Editing a minibinder against a carboxymuconolactone decarboxylase-like protein

The surface this binder covers is largely helical, a patch of aromatic and aliphatic side chains interspersed with acidic ones. It belongs to a carboxymuconolactone decarboxylase-like domain-containing protein from a Gammaproteobacteria bacterium, and the binder is a 68-residue miniprotein. All structures and binding effects described here are predicted by computation, and none has been measured.

Target sequence: MSLLQTVNPEQAEGKVDELYDTFKEAIGFIPNAFRLYSINPEMLEQHWQYLSYHINHPTLSGKLMVMIRLLVSTAQHCEYCININTHLLNKELGMAMAEIHAIKDDPDKAPLEPREKALLKYVVKATLDSNAVDKSDIDVLHESGCSDQEIFDALHHGARQVASDILFNAFKIENDF

Starting binder sequence: RKRKKTPDEELLLRVARENQERYGFLGAFKYVVFREEGKKKGMSAEDLIDYAAAKGLLDLLEVLKELR

In silico complex, binder last:
Amino acid sequence: MSLLQTVNPEQAEGKVDELYDTFKEAIGFIPNAFRLYSINPEMLEQHWQYLSYHINHPTLSGKLMVMIRLLVSTAQHCEYCININTHLLNKELGMAMAEIHAIKDDPDKAPLEPREKALLKYVVKATLDSNAVDKSDIDVLHESGCSDQEIFDALHHGARQVASDILFNAFKIENDF
Amino acid sequence: RKRKKTPDEELLLRVARENQERYGFLGAFKYVVFREEGKKKGMSAEDLIDYAAAKGLLDLLEVLKELR
């Protein structure tokens, strides 16, 4: 499952047990990503609280969030995250596999409204080379109708995905399916 | 920890299952986040319907109303 000992569901206690039960109720299993974070129960809780904000983000779509995670994780070579986010786009958001492969090569092909496509392109650029983005990139996003909060939230989501990809690669977590 | 579920808890479990069946993992997680928010506020199942309406969460509202 991973190189580190994670909390066994049968032995989970406290907040870990509560969150594990929530995942089992909602989707029928506990994602291995959350099992890895359970090694430190405070970090599991903080990570879930972070994701909860983005799952019901007030102005940015879930489709954008999945594409951010997919493209960032493709660049990081994280098979776990590529697998789960490809599944979400294909099986739950209705994208054909050819379409999913196309956006990995060219984010401009993403089936998003113009302002969210601009955000996706910005996040991919910034997570690959954060020193290559500047004021002109921000001006483009503002002209597309993005707020400062939306720009921050989108890039922050990409940055947090890079952090997760590092952990998942280093500790060799397995795919859920 | 196997305590008996209340009628509200059983309803909300059915809503979770229905959201997963209709909307997959994305829908299930969206519902879980919504339920956790309502739990912190002490909301009943009826309160959650009003809350979903107030927040404009139309897909959740549809499921909540159908399973009420």

At the start, the binder's second helix supplies most of the interface. Its F25 lies among target I27, F29, H87, L88, E92 and F177, its L26 meets target L88 and L93, and both hydrogen-bond through their backbone to target E92. Further along, binder F29, V32 and V33 gather around target W48. From the first helix, binder L13 and Q20 rest against target E25 and I27, respectively. Each mutant is built on the best design so far, called the reference, and is compared with it. Edits always name binder residues.

The mutant R1L+F25Y+V33R ranks worse than the starting design. In the reference, binder R1 forms a salt bridge with target D17, binder F25 has mostly nonpolar neighbours, and binder V33 touches target W48, S52 and I55. The mutant cannot be placed reliably on the target. A lost charge, an added hydroxyl or a long cation in a valine's space could each be responsible.

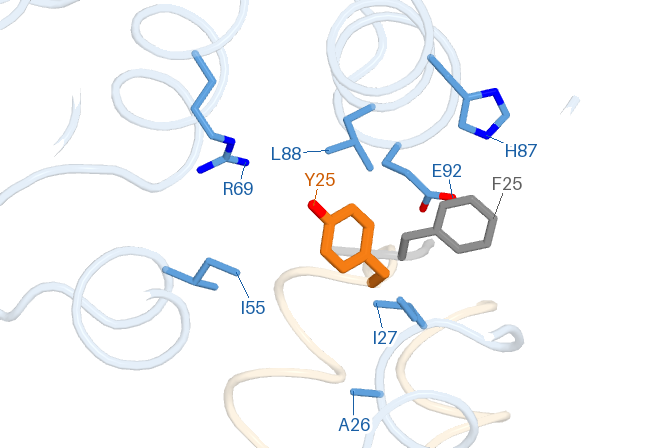
The F25Y edit, with the old side chain in gray, the new one in orange, and target residues including I27, H87, L88 and E92 in blue. Dashes in these pictures mark polar contacts in a single prediction; the text follows the consensus of the predictions, so the two can differ.

Y23R is predicted to be tolerated, with no gain, and the reference stands. Tyrosine at this first-helix position only grazes target E92, and arginine does the same despite its complementary charge. A hydrogen bond appears elsewhere, between binder E36 and target W48, without lifting the ranking.

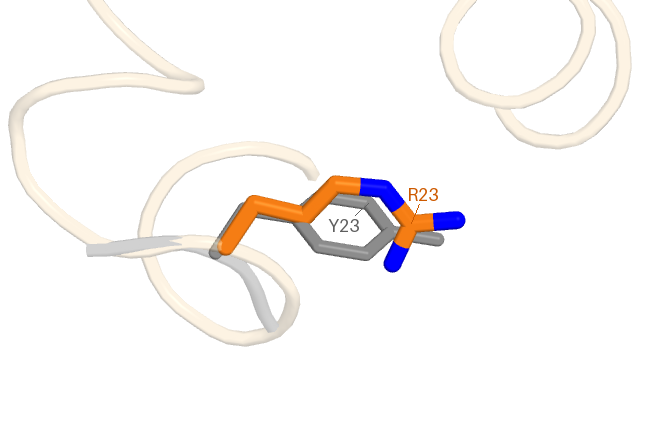
The Y23R edit, with no target residue near enough to draw.

With R1T, predicted affinity is essentially unchanged, and the edit is not kept. Threonine gives up the salt bridge to target D17 and finds no lasting contact in its place. An ion pair at a loose chain end is probably worth little, since water competes for both charges.

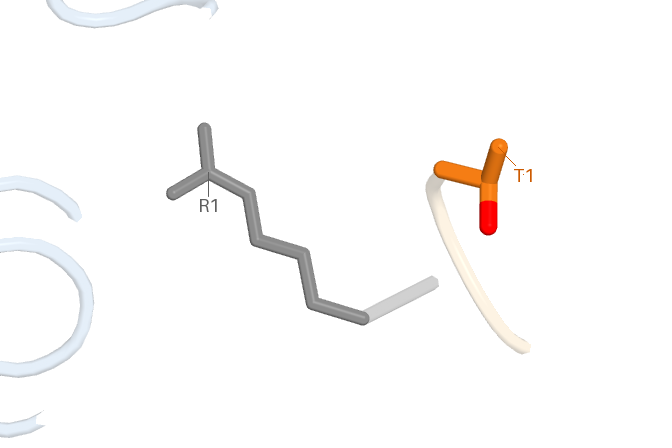
The R1T edit, with the old binder laid onto the new pose and no target residue in drawing range.

G24K comes out behind in the prediction. The glycine lies in the loop just before the second helix, in marginal contact with target E92. Lysine might seem a good partner for that acid, yet the mutant has no dependable binding mode. Glycine allows backbone angles that other residues resist, and this turn may need them.

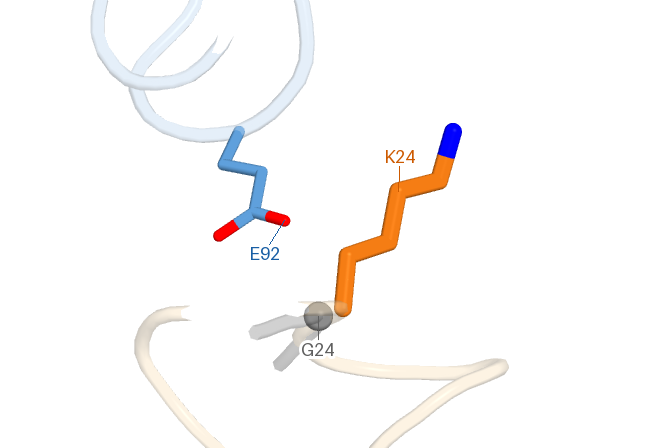
The G24K edit beside target E92.

The modelled interface deteriorates with K30D. Binder K30, in the second helix, makes a backbone hydrogen bond with target N56, whereas the mutant's position on the target is uncertain. Aspartate could in principle keep a backbone bond, so that contact does not explain the result. Its poor helix propensity, or its negative charge facing a fairly acidic target, may matter.

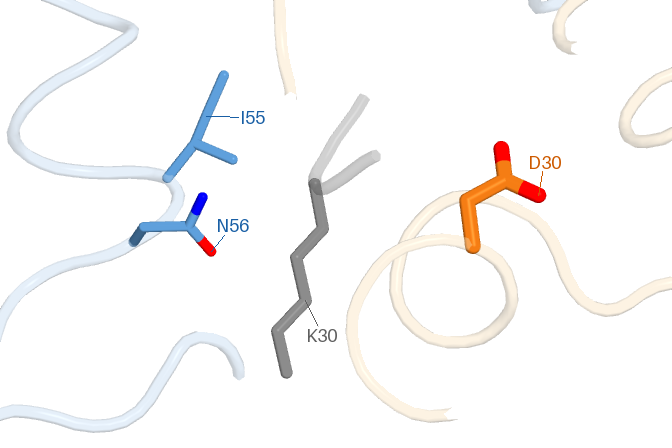
The K30D edit laid onto the earlier design's pose, with target I55 and N56.

Y23P+A28Q+R35H is predicted to be damaging. Before the edits, binder A28 sits against target A26, binder Y23 skims target E92, and binder R35 lies at the fringe of target T22 and E25. Afterwards no convincing complex emerges. Proline may disrupt the first helix and glutamine may crowd a close approach, but the effects cannot be separated.

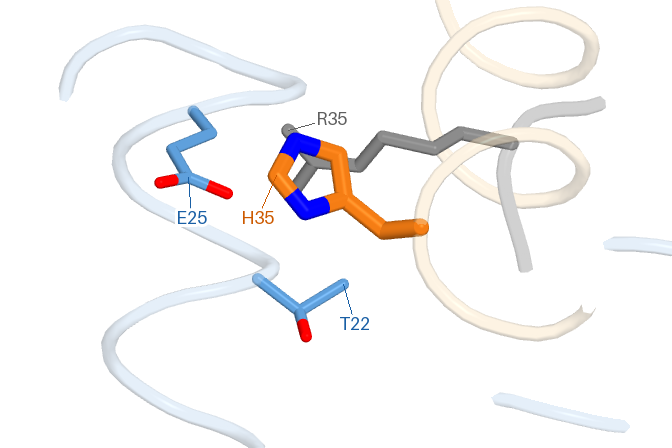
The R35H edit with target T22 and E25.

Predicted affinity decreases for K5Y+F25Y+L26K. Binder K5 hardly reaches target E25, but binder F25 and L26 both lean on target L88, and the mutant's contacts cannot be assigned with confidence. Placing lysine against target L88 and L93 is a plausible cost, since leucines offer a charge no compensation. F25Y has now appeared in two unfavorable combinations, though in neither is it isolated.

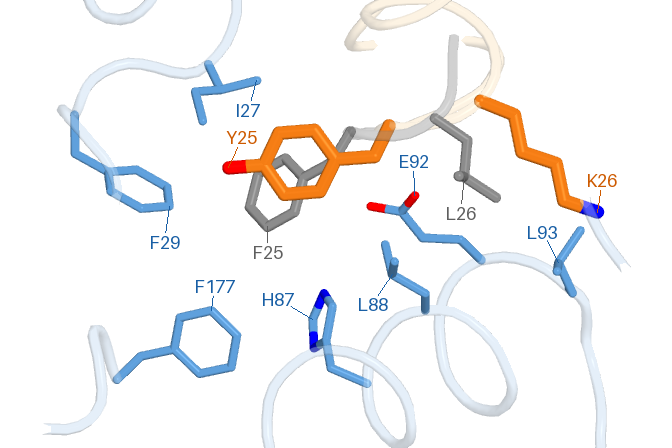
The F25Y and L26K edits laid onto the earlier design's pose, with target residues including I27, L88, E92 and L93.

Q20T+L26I+V32P ranks worse. In the reference, binder Q20 covers target I27, binder L26 meets the target's leucines, and binder V32 touches target T22 and W48. The mutant settles into no trustworthy arrangement. Proline within the second helix is a natural suspect, because it lacks the amide hydrogen a helix needs, although either of the other edits could contribute.

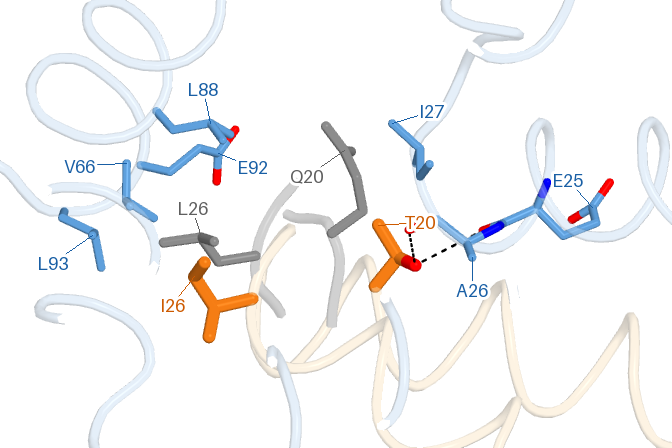
The L26I and Q20T edits, with target residues including I27, V66, L88 and L93.

R1K+L26M+F29M comes out ahead in the prediction and becomes the reference. Binder M26 keeps leucine's contacts with target L88 and L93 and the backbone bond to target E92, and it also reaches target G62 and V66. Binder M29 retains target F23, I27 and W48 but lets go of target I55, while binder K1 has no stable partner. The longer reach of flexible methionine at position 26 is an attractive explanation, but no single edit can be credited.

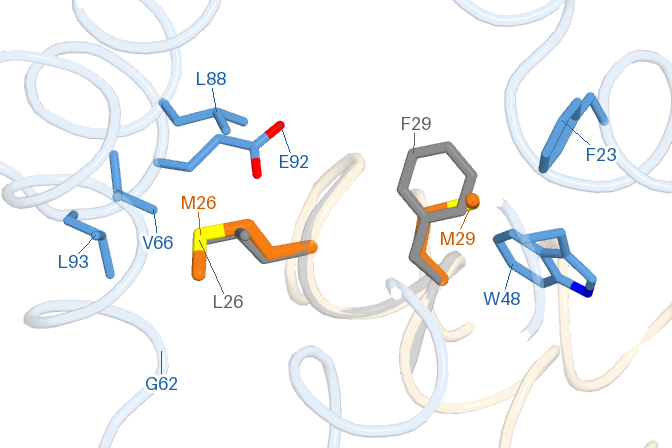
The L26M and F29M edits, with target residues including F23, W48, G62, V66 and L93.

K30L ranks far worse. In the new reference, binder K30 lies along target I55 and N56 and keeps its backbone bond to the latter; with leucine, the docking becomes unreliable. Leucine is both nonpolar and a good helix former, so helix propensity cannot explain this result and K30D together. Both edits remove a long, positively charged side chain, which suggests that its reach or charge matters.

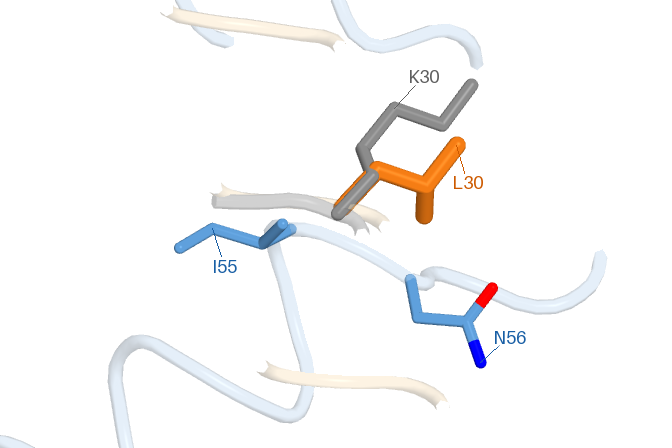
The K30L edit with target I55 and N56.

With E36T the modelled interface improves, and the edit is carried forward. Glutamate at this second-helix position only brushes target W48, whereas threonine hydrogen-bonds to it and nestles against target T22. A short, neutral side chain bearing both a hydroxyl and a methyl group seems to suit this partly polar spot. Elsewhere, binder K1 pairs with target D17, binder A16 shifts from target A26 to E25, binder A28 gains target I27, and binder F25 loses target F29 and H87, so the benefit may not be purely local.

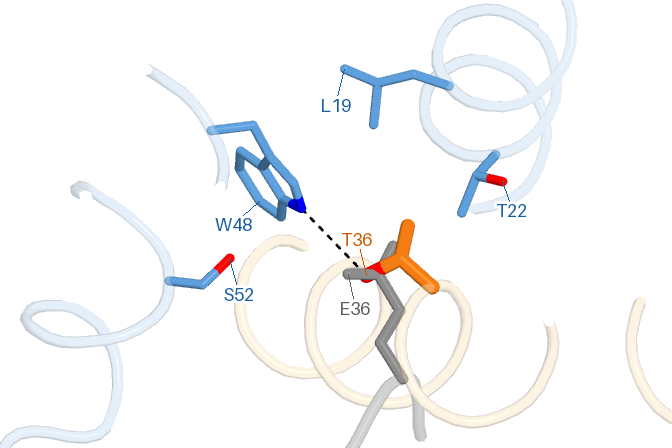
The E36T edit with target L19, T22, W48 and S52.

Q20I causes a large decrease in predicted affinity. Binder Q20 both rests on target I27 and hydrogen-bonds to its backbone, and the mutant yields no credible placement. Isoleucine could offer nonpolar contact but has no side-chain group to make that bond. The likely lesson is that a residue facing a hydrophobic neighbour may be serving that neighbour's polar backbone.

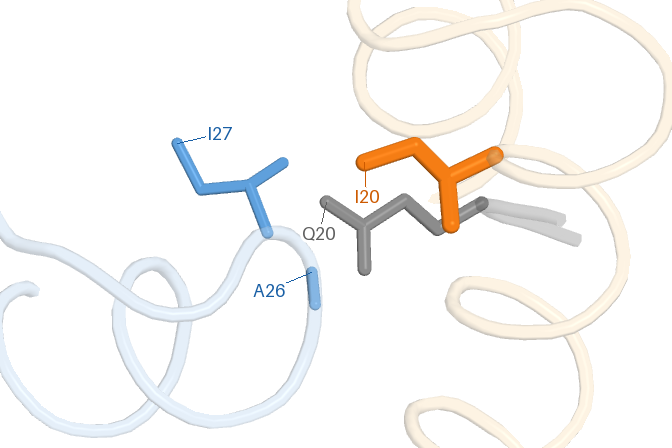
The Q20I edit with target A26 and I27.

M26Q falls behind the reference in the prediction. Methionine here contacts target G62, E92 and L93. Glutamine preserves the backbone bond to target E92, but its packing shrinks to target L93, and binder Q20 loses its bond to the backbone of target I27. The two side chains are similar in length, so the site appears to prefer nonpolar character.

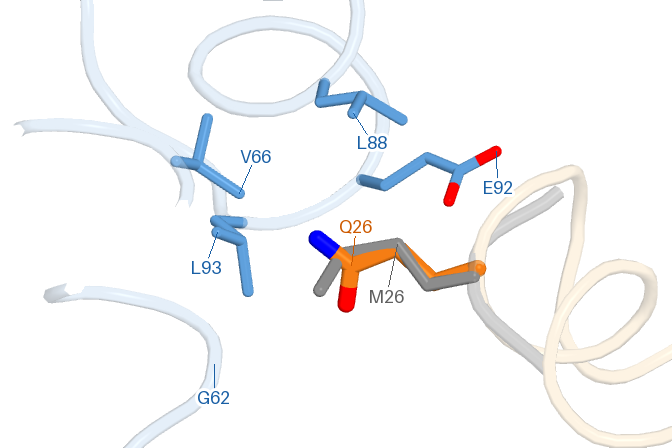
The M26Q edit with target G62, V66, L88, E92 and L93.

M43L ranks about level with the reference and is not retained. Neither side chain at this loop position makes a persistent contact with the target. Binder T36 and K39 lose their packing against target T22 and E18, respectively, at no evident cost.

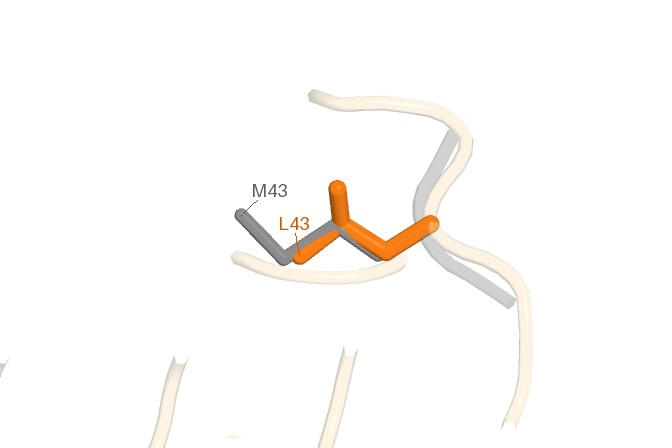
The M43L edit, with no target residue close enough to show.

For Q20S+Y23R+K39E, the modelled interface deteriorates. Binder S20 bonds to the backbone of target A26, replacing glutamine's bond and packing at target I27. Binder K39 had touched target E18 and hydrogen-bonded to target T22, and glutamate instead brings a like charge close to target E18. Binder R23 remains peripheral to target E92. Elsewhere, binder M26 and T36 gain packing, but binder K1 loses target D17 and binder Y31 loses target E25 and A26. Since Y23R alone was neutral earlier, the shortened side chain at position 20 and the charge reversal are the likelier causes.

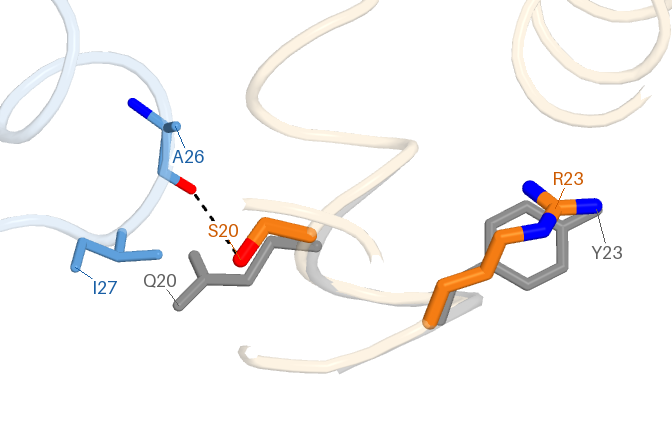
The Q20S and Y23R edits with target A26 and I27.

V32A is predicted to be highly advantageous and is adopted. Valine at this second-helix position touches target T22, F23 and W48, while alanine touches only W48. Binder R17 gains a hydrogen bond to the backbone of target A26, and binder R35 moves its packing from target T22 to E25. Binder A28 and M29 relinquish target A26 and F23, respectively. The contacts alone do not account for so large a gain. Alanine may let the helix seat more comfortably, and it favors helical structure more than valine or proline does.

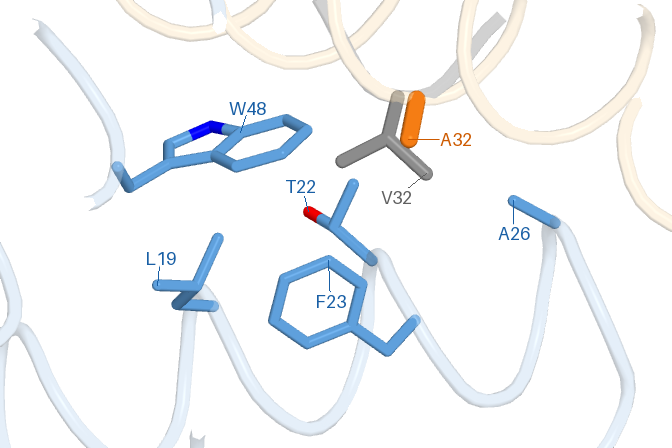
The V32A edit with target L19, T22, F23, A26 and W48.

The best design overall is therefore R1K+L26M+F29M+V32A+E36T. It ranks far better than the start, and its interface is predicted with confidence.

Final binder sequence: KKRKKTPDEELLLRVARENQERYGFMGAMKYAVFRTEGKKKGMSAEDLIDYAAAKGLLDLLEVLKELR

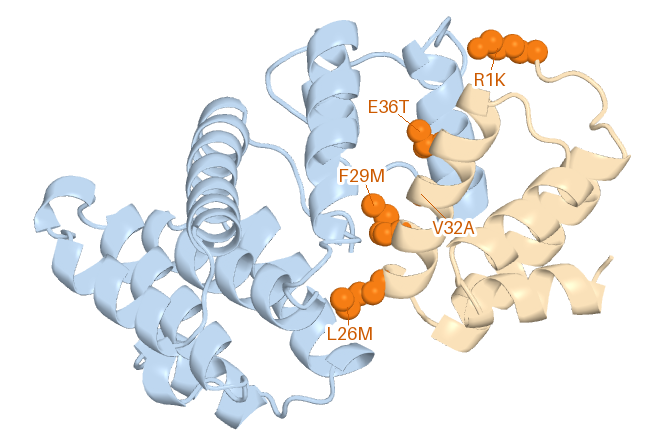
The whole final complex, with the target in pale blue, the binder in pale orange and the side chains that differ from the start as orange spheres.

Against this target, the predictions favor a binder whose second helix presents a mostly nonpolar face. Binder F25 covers target I27, F29 and L88, binder M26 reaches target G62 and L93, and both backbones bond to target E92. Around target W48, the preferred binder residues are methionine at 29, a small alanine at 32, valine at 33 and a hydrogen-bonding threonine at 36. The gains at 32 and 36 rest on single edits, whereas the methionines arrived together.

The predictions also favor keeping binder Q20 for its bond to the backbone of target I27, binder K30 alongside target I55, and binder G24 in the turn. In the final model, binder Y31 and R35 engage target E25, and binder K39 lies by target E18 and T22. Binder positions 1, 23 and 43 tolerate the single edits tried. The changes to avoid are a polar side chain at 26, isoleucine at 20, aspartate or leucine at 30, and lysine at 24. On the weaker evidence of combined edits, the predictions also discourage proline within the helices, arginine at 33 and an acid facing target E18.